# Editing an antibody Fv against a Pedobacter DUF3630 family protein

Target, a DUF3630 family protein from Pedobacter (possibly one domain of it): MAIYFKNEIPVVTIIHQIEKFLGESGFKSVLDYKEITLYVYDTADKAVLSIRFWLEGVEYKKLYADTAPEIDKLYNDIEHIILEY

Starting Fv, with heavy (HC) and light (LC) chains each numbered sequentially: VH: EVQLQQSGAELVRAGSSVKMSCKASGYTSPFDAMNWVKQRPGQGLEWIGYIVLGNGRTKYNEKFKGKTTLTVDKSSSTAYMQLRSLTSEDSAVYFCARTDSDSSPFSMVYWGQGTTLTVSS VL: DISMTQGTSSLSARLGDRVTISCRASQDISFFLNWYQQKPDGTVSLLIYYTDNLDSGVPSRFSGSGSGTDYSLTISTLEQEDIATYFCQQSYTRSTTFGGGTKLEIK

A model of the two together, with the target as the first chain:
Amino acid sequence: MAIYFKNEIPVVTIIHQIEKFLGESGFKSVLDYKEITLYVYDTADKAVLSIRFWLEGVEYKKLYADTAPEIDKLYNDIEHIILEY
Amino acid sequence: EVQLQQSGAELVRAGSSVKMSCKASGYTSPFDAMNWVKQRPGQGLEWIGYIVLGNGRTKYNEKFKGKTTLTVDKSSSTAYMQLRSLTSEDSAVYFCARTDSDSSPFSMVYWGQGTTLTVSS
Amino acid sequence: DISMTQGTSSLSARLGDRVTISCRASQDISFFLNWYQQKPDGTVSLLIYYTDNLDSGVPSRFSGSGSGTDYSLTISTLEQEDIATYFCQQSYTRSTTFGGGTKLEIK
């Protein structure tokens, strides 16, 4: 799934907002600094989502087809987290 | 292998406009941005702006708003830069430079050879 | 806009020297700092992205470091082919900015 940003704020600020949201929602995440990709982990420490950043937006995807319902909900809600309410 | 091929040198009169091109060969992504960079003789690199290849969204350096228009033709993978109301200050080499959203999305990974513009009075 | 300052516009060194080129941002750029090499024939190429990642095919004698506002490019052992002008660039904001460049010459 690919989403273009609506606002002019720095991409680093957007990454930070997403990391904060994930932590508040109980998801562990790790930023890969080479590709500027945020990996989201389930409670078993398995990477289940990736959120890749570029200048004007993100590409995010499930790393496995068979994921828990809370991961499926997060995947479907990610547009609102990235863009705004 | 990605290569950027820029259009040839231009000699133009002050007050006119010019449009130069940058054609990508090889794979491109709609998420990639084509940057344009100015370099006057003996000077450094100055960022002009970029255009996102997939949706045509642009970002301009404030110094170049009003001077510059960036466009893209998705079907030919060609980006264009138009400069208007040319003066001697516009005489420079102009580079196109593209991001790579699959590996290094926040840097100018691929560079064209540059297009030399000479503005005569 | 974020200004980028390379404190030295020209630097002379001998073959085999360790060379360090500095770059300072007007604000914290959180490692969003790239380095470019411009050869004497005018060709430009990416060397280092996101502070310390070497682009594909860049020799291991090149390295980058820094944080916050202060960043450096180091050539561990200067070779003839490294004679070029080196530019830093912040990519923290979409309105990206180049440093003024540092021309590296042989003594």
């Amino acid at each position: 799934m690919a989403i273009y940003f609506k606002n002019e704020i720095p991409v680093v600020t957007i990454i930070h907002q997403i990391e904060k949201f994930l932590g508040e929602s109980g998801f562990k995440s790790v930023l890969d600094y080479k590709e500027i990709t945020l990996y989201v982990y389930d409670t078993a420490d398995k990477a289940v989502l990736s959120i890749r950043f570029w200048l004007e937006g993100v590409e995010y995807k499930k790393l496995y087809a068979d994921t828990a319902p809370e991961i499926d909900k997060l995947y479907n809600d990610i547009e609102h987290i990235i863009l705004e309410y | 292998e990605v290569q950027l091929q820029q259009s040839g040198a231009e000699l133009v009169r002050a007050g006119s406009s010019v449009k130069m091109s940058c054609k990508a060969s090889g794979y491109t992504s709609p998420f990639d941005a084509m940057n344009w960079v100015k370099q006057r003789p003996g000077q450094g690199l100055e960022w002009i702006g970029y255009i996102v290849l997939g949706n045509g969204r642009t970002k301009y350096n404030e110094k170049f708003k009003g001077k510059t228009t960036l466009t893209v033709d998705k079907s030919s993978s060609t980006a264009y830069m138009q400069l208007r109301s040319l003066t001697s200050e516009d005489s420079a080499v102009y580079f196109c430079a593209r991001t790579d959203s699959d590996s290094s999305p926040f840097s100018m990974v691929y560079w064209g050879q540059g297009t030399t513009l000479t503005v005569s009075s | 806009d974020i200004s980028m300052t390379q404190g030295t516009s020209s630097l002379s060194a001998r073959l085999g020297d360790r060379v360090t080129i500095s770059c300072r941002a007007s604000q914290d750029i959180s490692f969003f700092l790239n380095w470019y090499q411009q050869k004497p024939d005018g060709t430009v190429s990416l060397l280092i992205y996101y502070t310390d990642n070497l682009d594909s095919g860049v020799p291991s004698r090149f390295s980058g470091s820094g944080s916050g506002t202060d960043y450096s490019l180091t050539i561990s052992t200067l070779e003839q082919e490294d004679i070029a002008t080196y530019f830093c660039q912040q990519s923290y904001t979409r309105s990206t900015t180049f440093g003024g460049g540092t021309k590296l010459e042989i003594k």

Every structure and change in binding here is computed, not measured.

## HC S103->P, LC Y49->D, LC Y50->Q

Would this mutant be predicted to bind less well than the starting design?

Result: Yes, less well. LC Q50 in CDR-L2 gains hydrogen bonds to the backbone of target Y33 and K34, but stops packing on Y33. Framework LC D49 and CDR-H3's P103 only graze target K34, and HC D102 loses its backbone hydrogen bond to target R52. The new bonds apparently do not repay these losses.

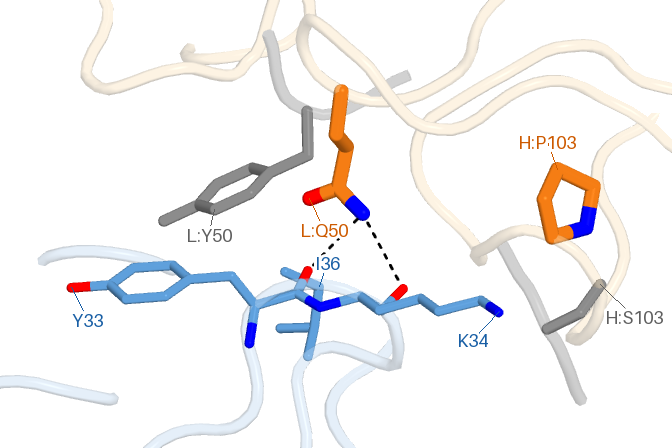
LC Y50->Q and HC S103->P, with old side chains gray, new ones orange, and target Y33, K34 and I36 blue. Throughout, dashed lines are the polar contacts of just the one model drawn; a bond that most other predictions lack is treated as absent in the text.

## HC F31->N, HC F106->Y, LC F32->T, LC Y50->S

Do these edits help or hurt predicted binding?

Result: They hurt badly, and no reliable complex emerges. All four CDR residues originally press rings against the target: HC F31 on Y4 and W54, HC F106 on a hydrophobic patch including V11, I36 and L55, LC F32 on V12, and LC Y50 on Y33 and I36. Smaller or more polar replacements probably suit these surfaces poorly.

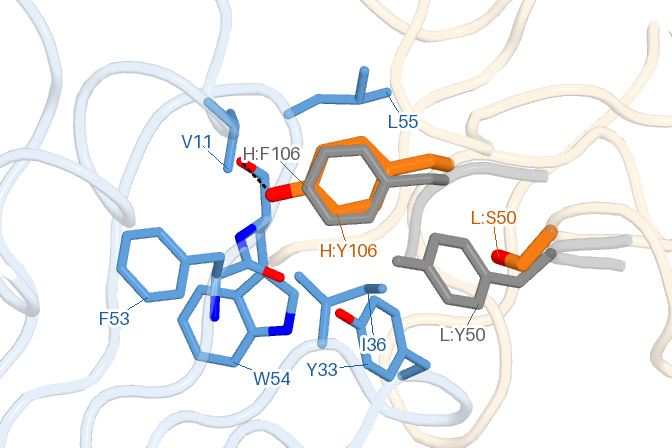
HC F106->Y and LC Y50->S with target V11, Y33, I36, W54 and L55.

## HC S103->W, LC S30->L

Are HC S103->W and LC S30->L harmful or helpful to the modelled complex?

Result: Harmful. Despite its bulk, HC W103 in CDR-H3 only brushes target K34. LC L30 in CDR-L1 packs against target V12, which the serine hardly reaches. These contacts do not explain the decline.

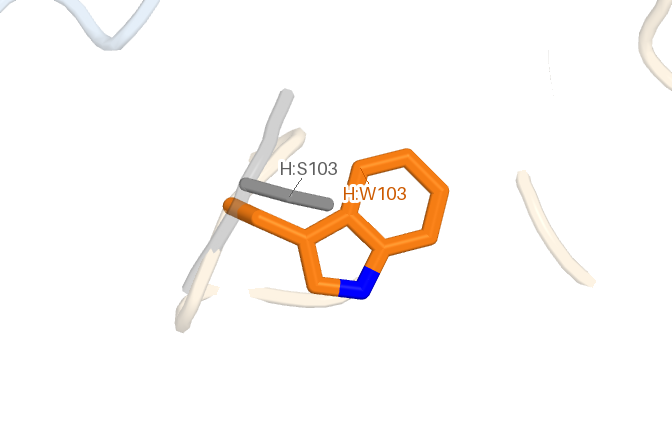
HC S103->W, with no target residue near enough to draw.

## HC P30->Q, LC S30->D, LC Y50->P

True or false: these edits would boost predicted affinity.

Result: True, predicted affinity rises, and this mutant becomes the running best. Glancing contacts turn into hydrogen bonds, from HC Q30 in CDR-H1 to target Y4 and from LC D30 in CDR-L1 to target H16. LC P50 stays against target Y33 but leaves I36. HC P105 picks up target E35 and I36, while HC F106 leaves target F53. The new polar pairings plausibly help, though no edit is tested alone.

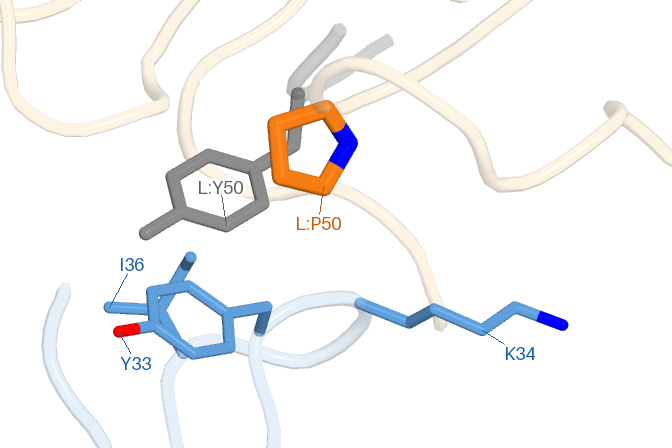
LC Y50->P with target Y33, K34 and I36.

## HC F31->E, HC N55->D, HC S101->H, LC Y49->F

What is the effect of these edits on predicted binding?

Result: Negative. HC E31 in CDR-H1 keeps target W54 but gives up A2, Y4 and G57, and its charge probably repels nearby target E59. HC D55 in CDR-H2 scarcely reaches target Y4, and HC Q30 and R57 lose hydrogen bonds. HC H101 in CDR-H3 adds a hydrogen bond to target E59, and LC F49 preserves packing on target K34, evidently without compensating.

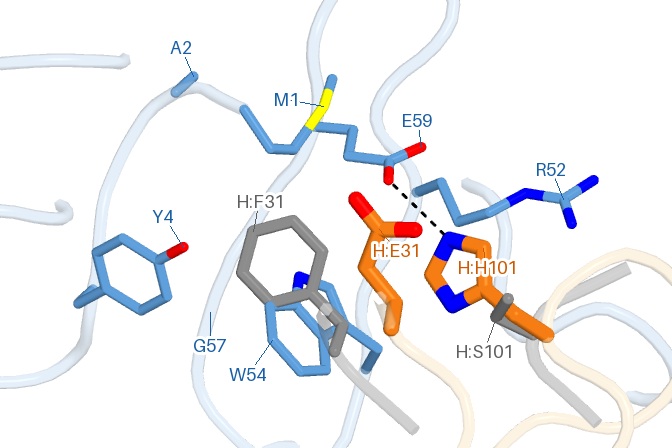
HC F31->E and S101->H with target A2, Y4, R52, W54 and E59.

## HC Q30->L, HC P105->V, LC Y49->D, LC R94->S

Would this mutant be expected to bind less well than the running best?

Result: Yes, far less well, with no dependable binding pose. In the running best, LC R94 in CDR-L3 hydrogen-bonds to the backbone of target E8, I9 and L55 and forms a salt bridge with E56. Serine lacks that reach and charge. The other edits also put target contacts at risk: HC Q30 with Y4, HC P105 with E35, I36 and W54, and LC Y49 with K34.

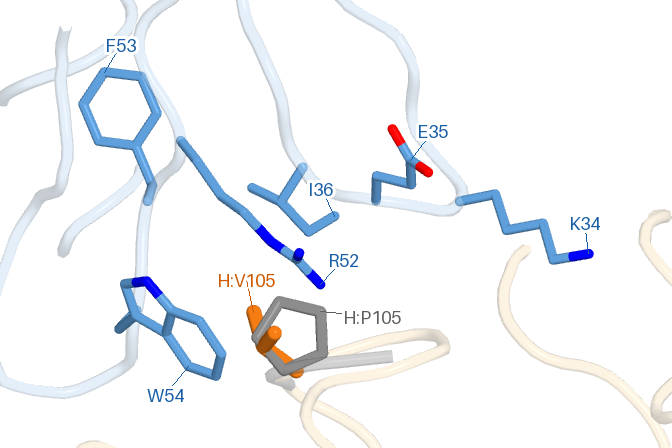
HC P105->V with target E35, I36 and W54.

## HC A33->F, HC R57->D, HC K59->E

Do these edits help or hurt computed binding?

Result: They hurt greatly, and the Fv cannot be placed with confidence. In CDR-H2, HC R57 and K59 form salt bridges with target E56 and E8, respectively, so reversing their charges likely turns attraction into repulsion. HC A33 in CDR-H1 only skims target L55, and a ring there may add crowding.

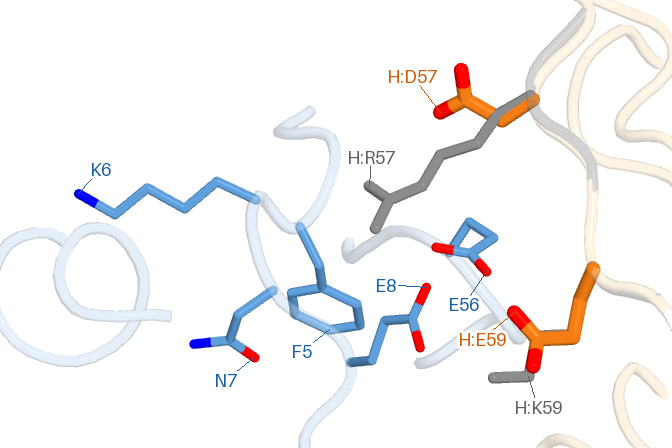
HC R57->D and K59->E laid onto the earlier pose, with target F5, N7, E8 and E56.

## HC Y50->N, HC N55->F, HC S101->W, HC P105->Y

Is this combination harmful or helpful to the predicted complex?

Result: Very harmful, leaving no trustworthy pose. CDR-H2 loses the tyrosine that lies against target L55 and hydrogen-bonds to E56. Large rings also replace compact residues already touching the target: HC N55 at Y4, and HC S101 and P105 at W54. Overcrowding is a reasonable guess.

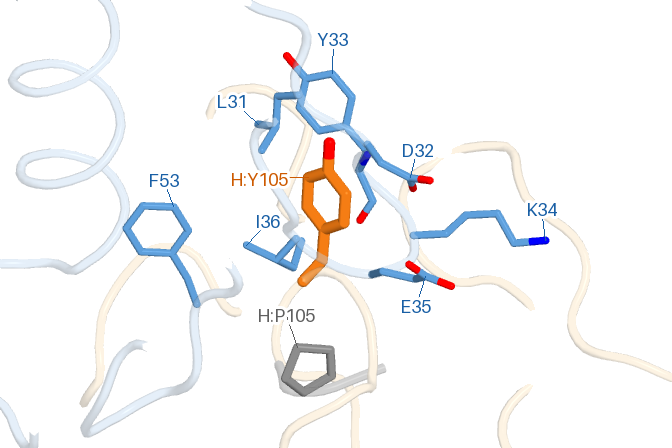
HC P105->Y laid onto the earlier pose, with target Y33, K34, E35, I36 and F53.

## HC T99->N, HC P105->D

True or false: HC T99->N with HC P105->D would raise modelled affinity.

Result: True, modelled affinity goes up, and both CDR-H3 edits join the running best. HC D105 leaves target E35 and I36, keeps W54, and now packs on L55 while hydrogen-bonding to its backbone. Aspartate's side chain can accept such a bond, whereas proline's cannot. HC N99 merely trades a faint contact with target L55 for one with W54. New hydrogen bonds from HC N55 to target Y4 and from the HC S103 backbone to target R52 may also contribute.

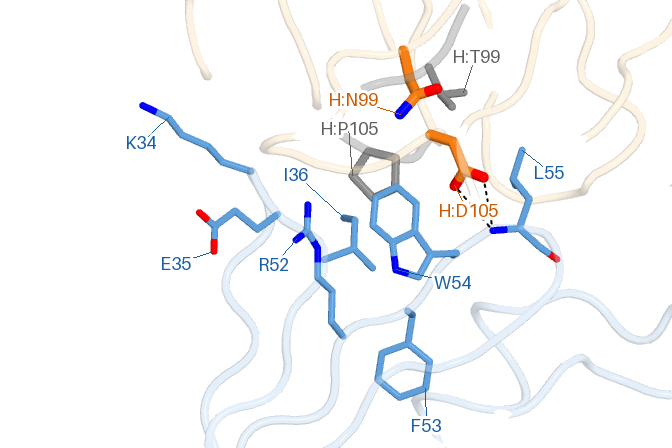
HC P105->D and T99->N with target E35, I36, R52, W54 and L55.

## HC S104->F, HC F106->N, HC V109->I, LC D30->G

What is the effect on predicted binding?

Result: Negative, and strongly so. In CDR-H3, HC N106 retains only target L55 from the hydrophobic patch the phenylalanine covers. HC F104 reaches target V11, V12, I15 and I36, but the pose shifts and HC Q30 and F31 lose target Y4. LC G30 drops the hydrogen bond to target H16, while HC position 109 makes no lasting contact either way. A ring at HC 104 seems unable to stand in for one at 106 in this mutant.

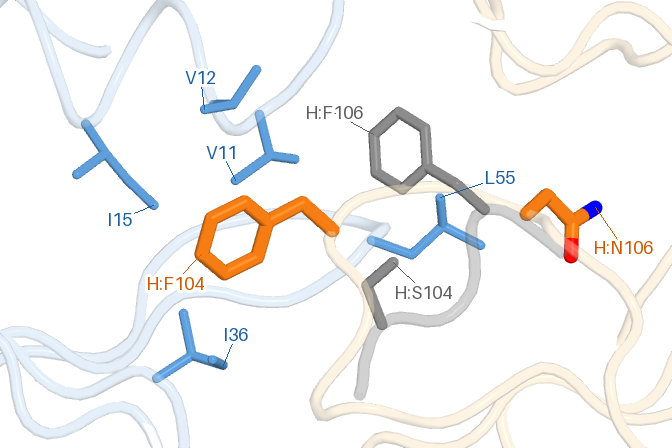
HC S104->F and F106->N, with the old binder laid onto the new pose beside target V11, V12, I15, I36 and L55.

## HC F31->S, HC V52->I, HC S101->A, LC R94->D

Would this mutant bind less well than the running best, according to the prediction?

Result: Yes, predicted binding is much weaker, and no convincing pose appears. Serine cannot match HC F31's broad coverage around target Y4 and W54. LC D94 replaces a hydrogen-bond donor with an acid near target E8 and E56, probably inviting repulsion. The edits at HC V52, beside target E56, and HC S101, beside target R52, look milder but may share responsibility.

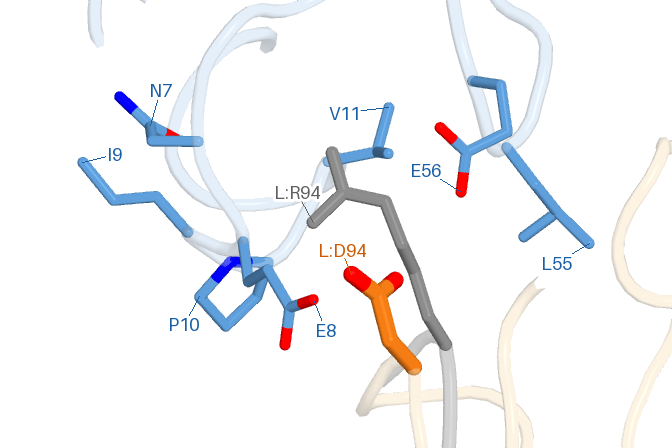
LC R94->D laid onto the earlier pose, with target E8, I9, L55 and E56.

## HC N55->R, LC F32->S, LC P50->D

Are these edits expected to help or hurt binding?

Result: They hurt predicted binding severely. HC R55 still rests on target Y4 but loses the hydrogen bond. In CDR-L1, LC S32 gives up packing on target V12, Y33 and I36, and in CDR-L2, LC D50 only grazes target Y33 and I36. Stripping nonpolar cover from this patch is a likely cause.

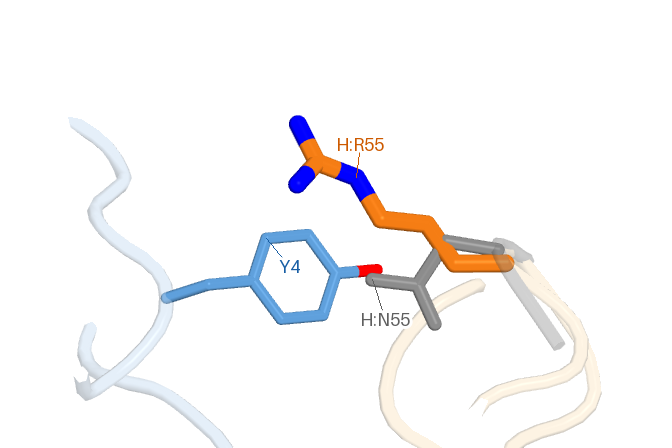
HC N55->R with target Y4.

## HC Y50->L, HC R57->T

Are HC Y50->L and HC R57->T harmful or helpful to the modelled complex?

Result: Harmful. Target E56 loses both the tyrosine's hydrogen bond and the arginine's salt bridge. HC L50 hardly reaches it, and HC T57 has no stable target contact. CDR-H3 gains some contacts, but this acidic site appears to need long hydrogen-bond donors from CDR-H2.

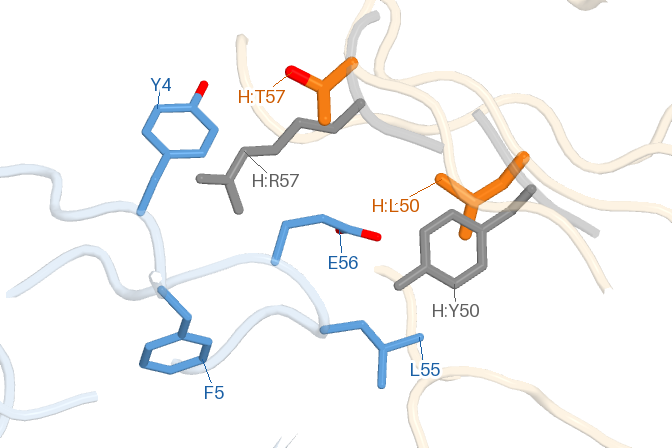
HC R57->T and Y50->L with target Y4, F5, L55 and E56.

## HC F31->L, LC T93->F

True or false: HC F31->L with LC T93->F would boost predicted affinity.

Result: False; predicted affinity falls. HC L31 holds target Y4, W54 and E59 but loses A2, E56 and G57. LC F93 in CDR-L3 packs on target P10, just as threonine does. This suggests that a broad ring matters at HC 31 beyond simple hydrophobicity, though the edits are not separated.

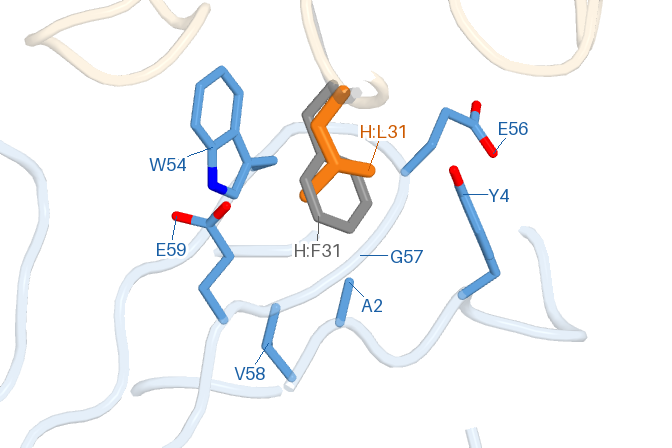
HC F31->L with target A2, Y4, W54, E56, G57 and E59.

## HC S29->H, HC A33->V, HC S103->T, HC S104->N

What effect do these edits have on computed binding?

Result: Positive, and all four enter the running best. In CDR-H1, HC H29 turns a faint touch on target W54 into packing and hydrogen-bonds to target E59, while HC V33 just reaches target L55. In CDR-H3, HC T103 keeps its backbone bond to target R52. HC N104 stays on target I36 and trades packing on E35 for a hydrogen bond to the K34 backbone. The longer polar side chains may bridge gaps that serine cannot.

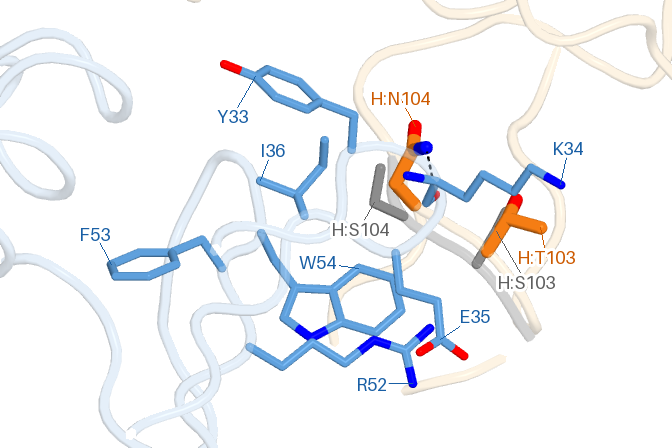
HC S104->N and S103->T with target K34, E35, I36 and R52.

## HC H29->F, HC Q30->P, HC D105->S, LC D30->S

Would this mutant be predicted to bind less well than the running best?

Result: Yes, less well. HC F29 packs on target W54 and E59 but loses the hydrogen bond to E59, and LC S30 loses the one to target H16. HC P30 keeps its backbone bond to target Y4, and HC S105 preserves the aspartate's contacts. The missing side-chain hydrogen bonds offer a plausible explanation.

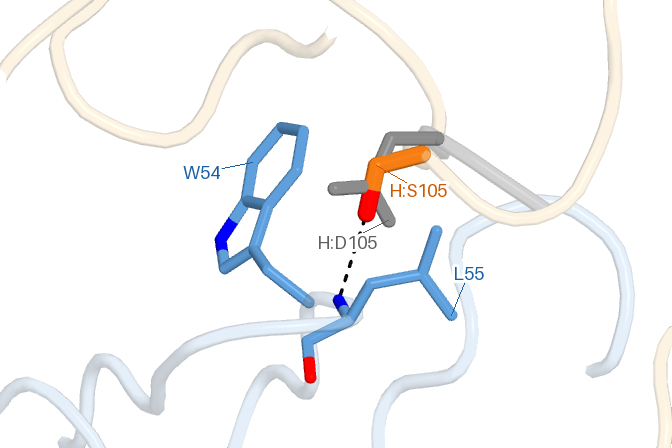
HC D105->S with target W54 and L55.

## The overall best

The best design carries HC S29->H, P30->Q, A33->V, T99->N, S103->T, S104->N and P105->D, with LC S30->D and Y50->P. It is predicted to bind far better than the starting Fv, through a confidently modelled interface.

Final sequence: VH: EVQLQQSGAELVRAGSSVKMSCKASGYTHQFDVMNWVKQRPGQGLEWIGYIVLGNGRTKYNEKFKGKTTLTVDKSSSTAYMQLRSLTSEDSAVYFCARNDSDTNDFSMVYWGQGTTLTVSS VL: DISMTQGTSSLSARLGDRVTISCRASQDIDFFLNWYQQKPDGTVSLLIYPTDNLDSGVPSRFSGSGSGTDYSLTISTLEQEDIATYFCQQSYTRSTTFGGGTKLEIK

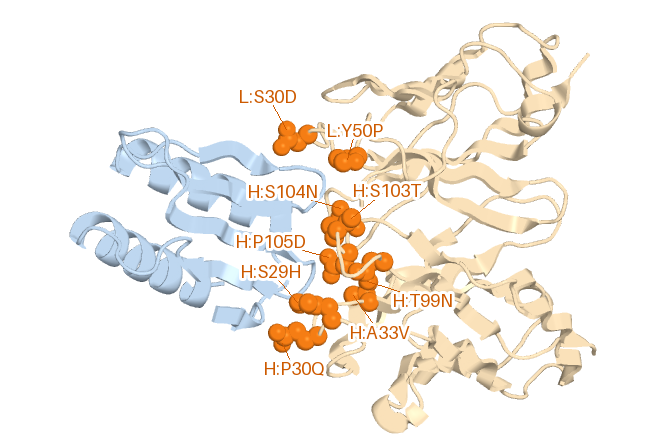
The final complex, with the target pale blue, the binder pale orange and side chains that differ from the start as orange spheres.

## What does this target want from a binder?

The predictions favor aromatic cover from HC F31 over target Y4 and W54, HC F106 over target V11, I36, W54 and L55, and LC F32 over target V12, Y33 and I36. Around target E8 and E56, they favor long basic side chains at HC 57, HC 59 and LC 94, supported by the hydroxyl of HC Y50.

They also favor polar side chains that reach a hydrogen-bond partner: HC H29 for target E59, LC D30 for target H16, and HC N104 and D105 for the target backbone at K34 and L55.

The predictions argue against shrinking the three phenylalanines, placing acids at HC 31, 57 or 59 or LC 49 or 94, and adding bulky rings at HC 101 or 103 to 105. Because every mutant combines edits, each single-position preference remains an inference.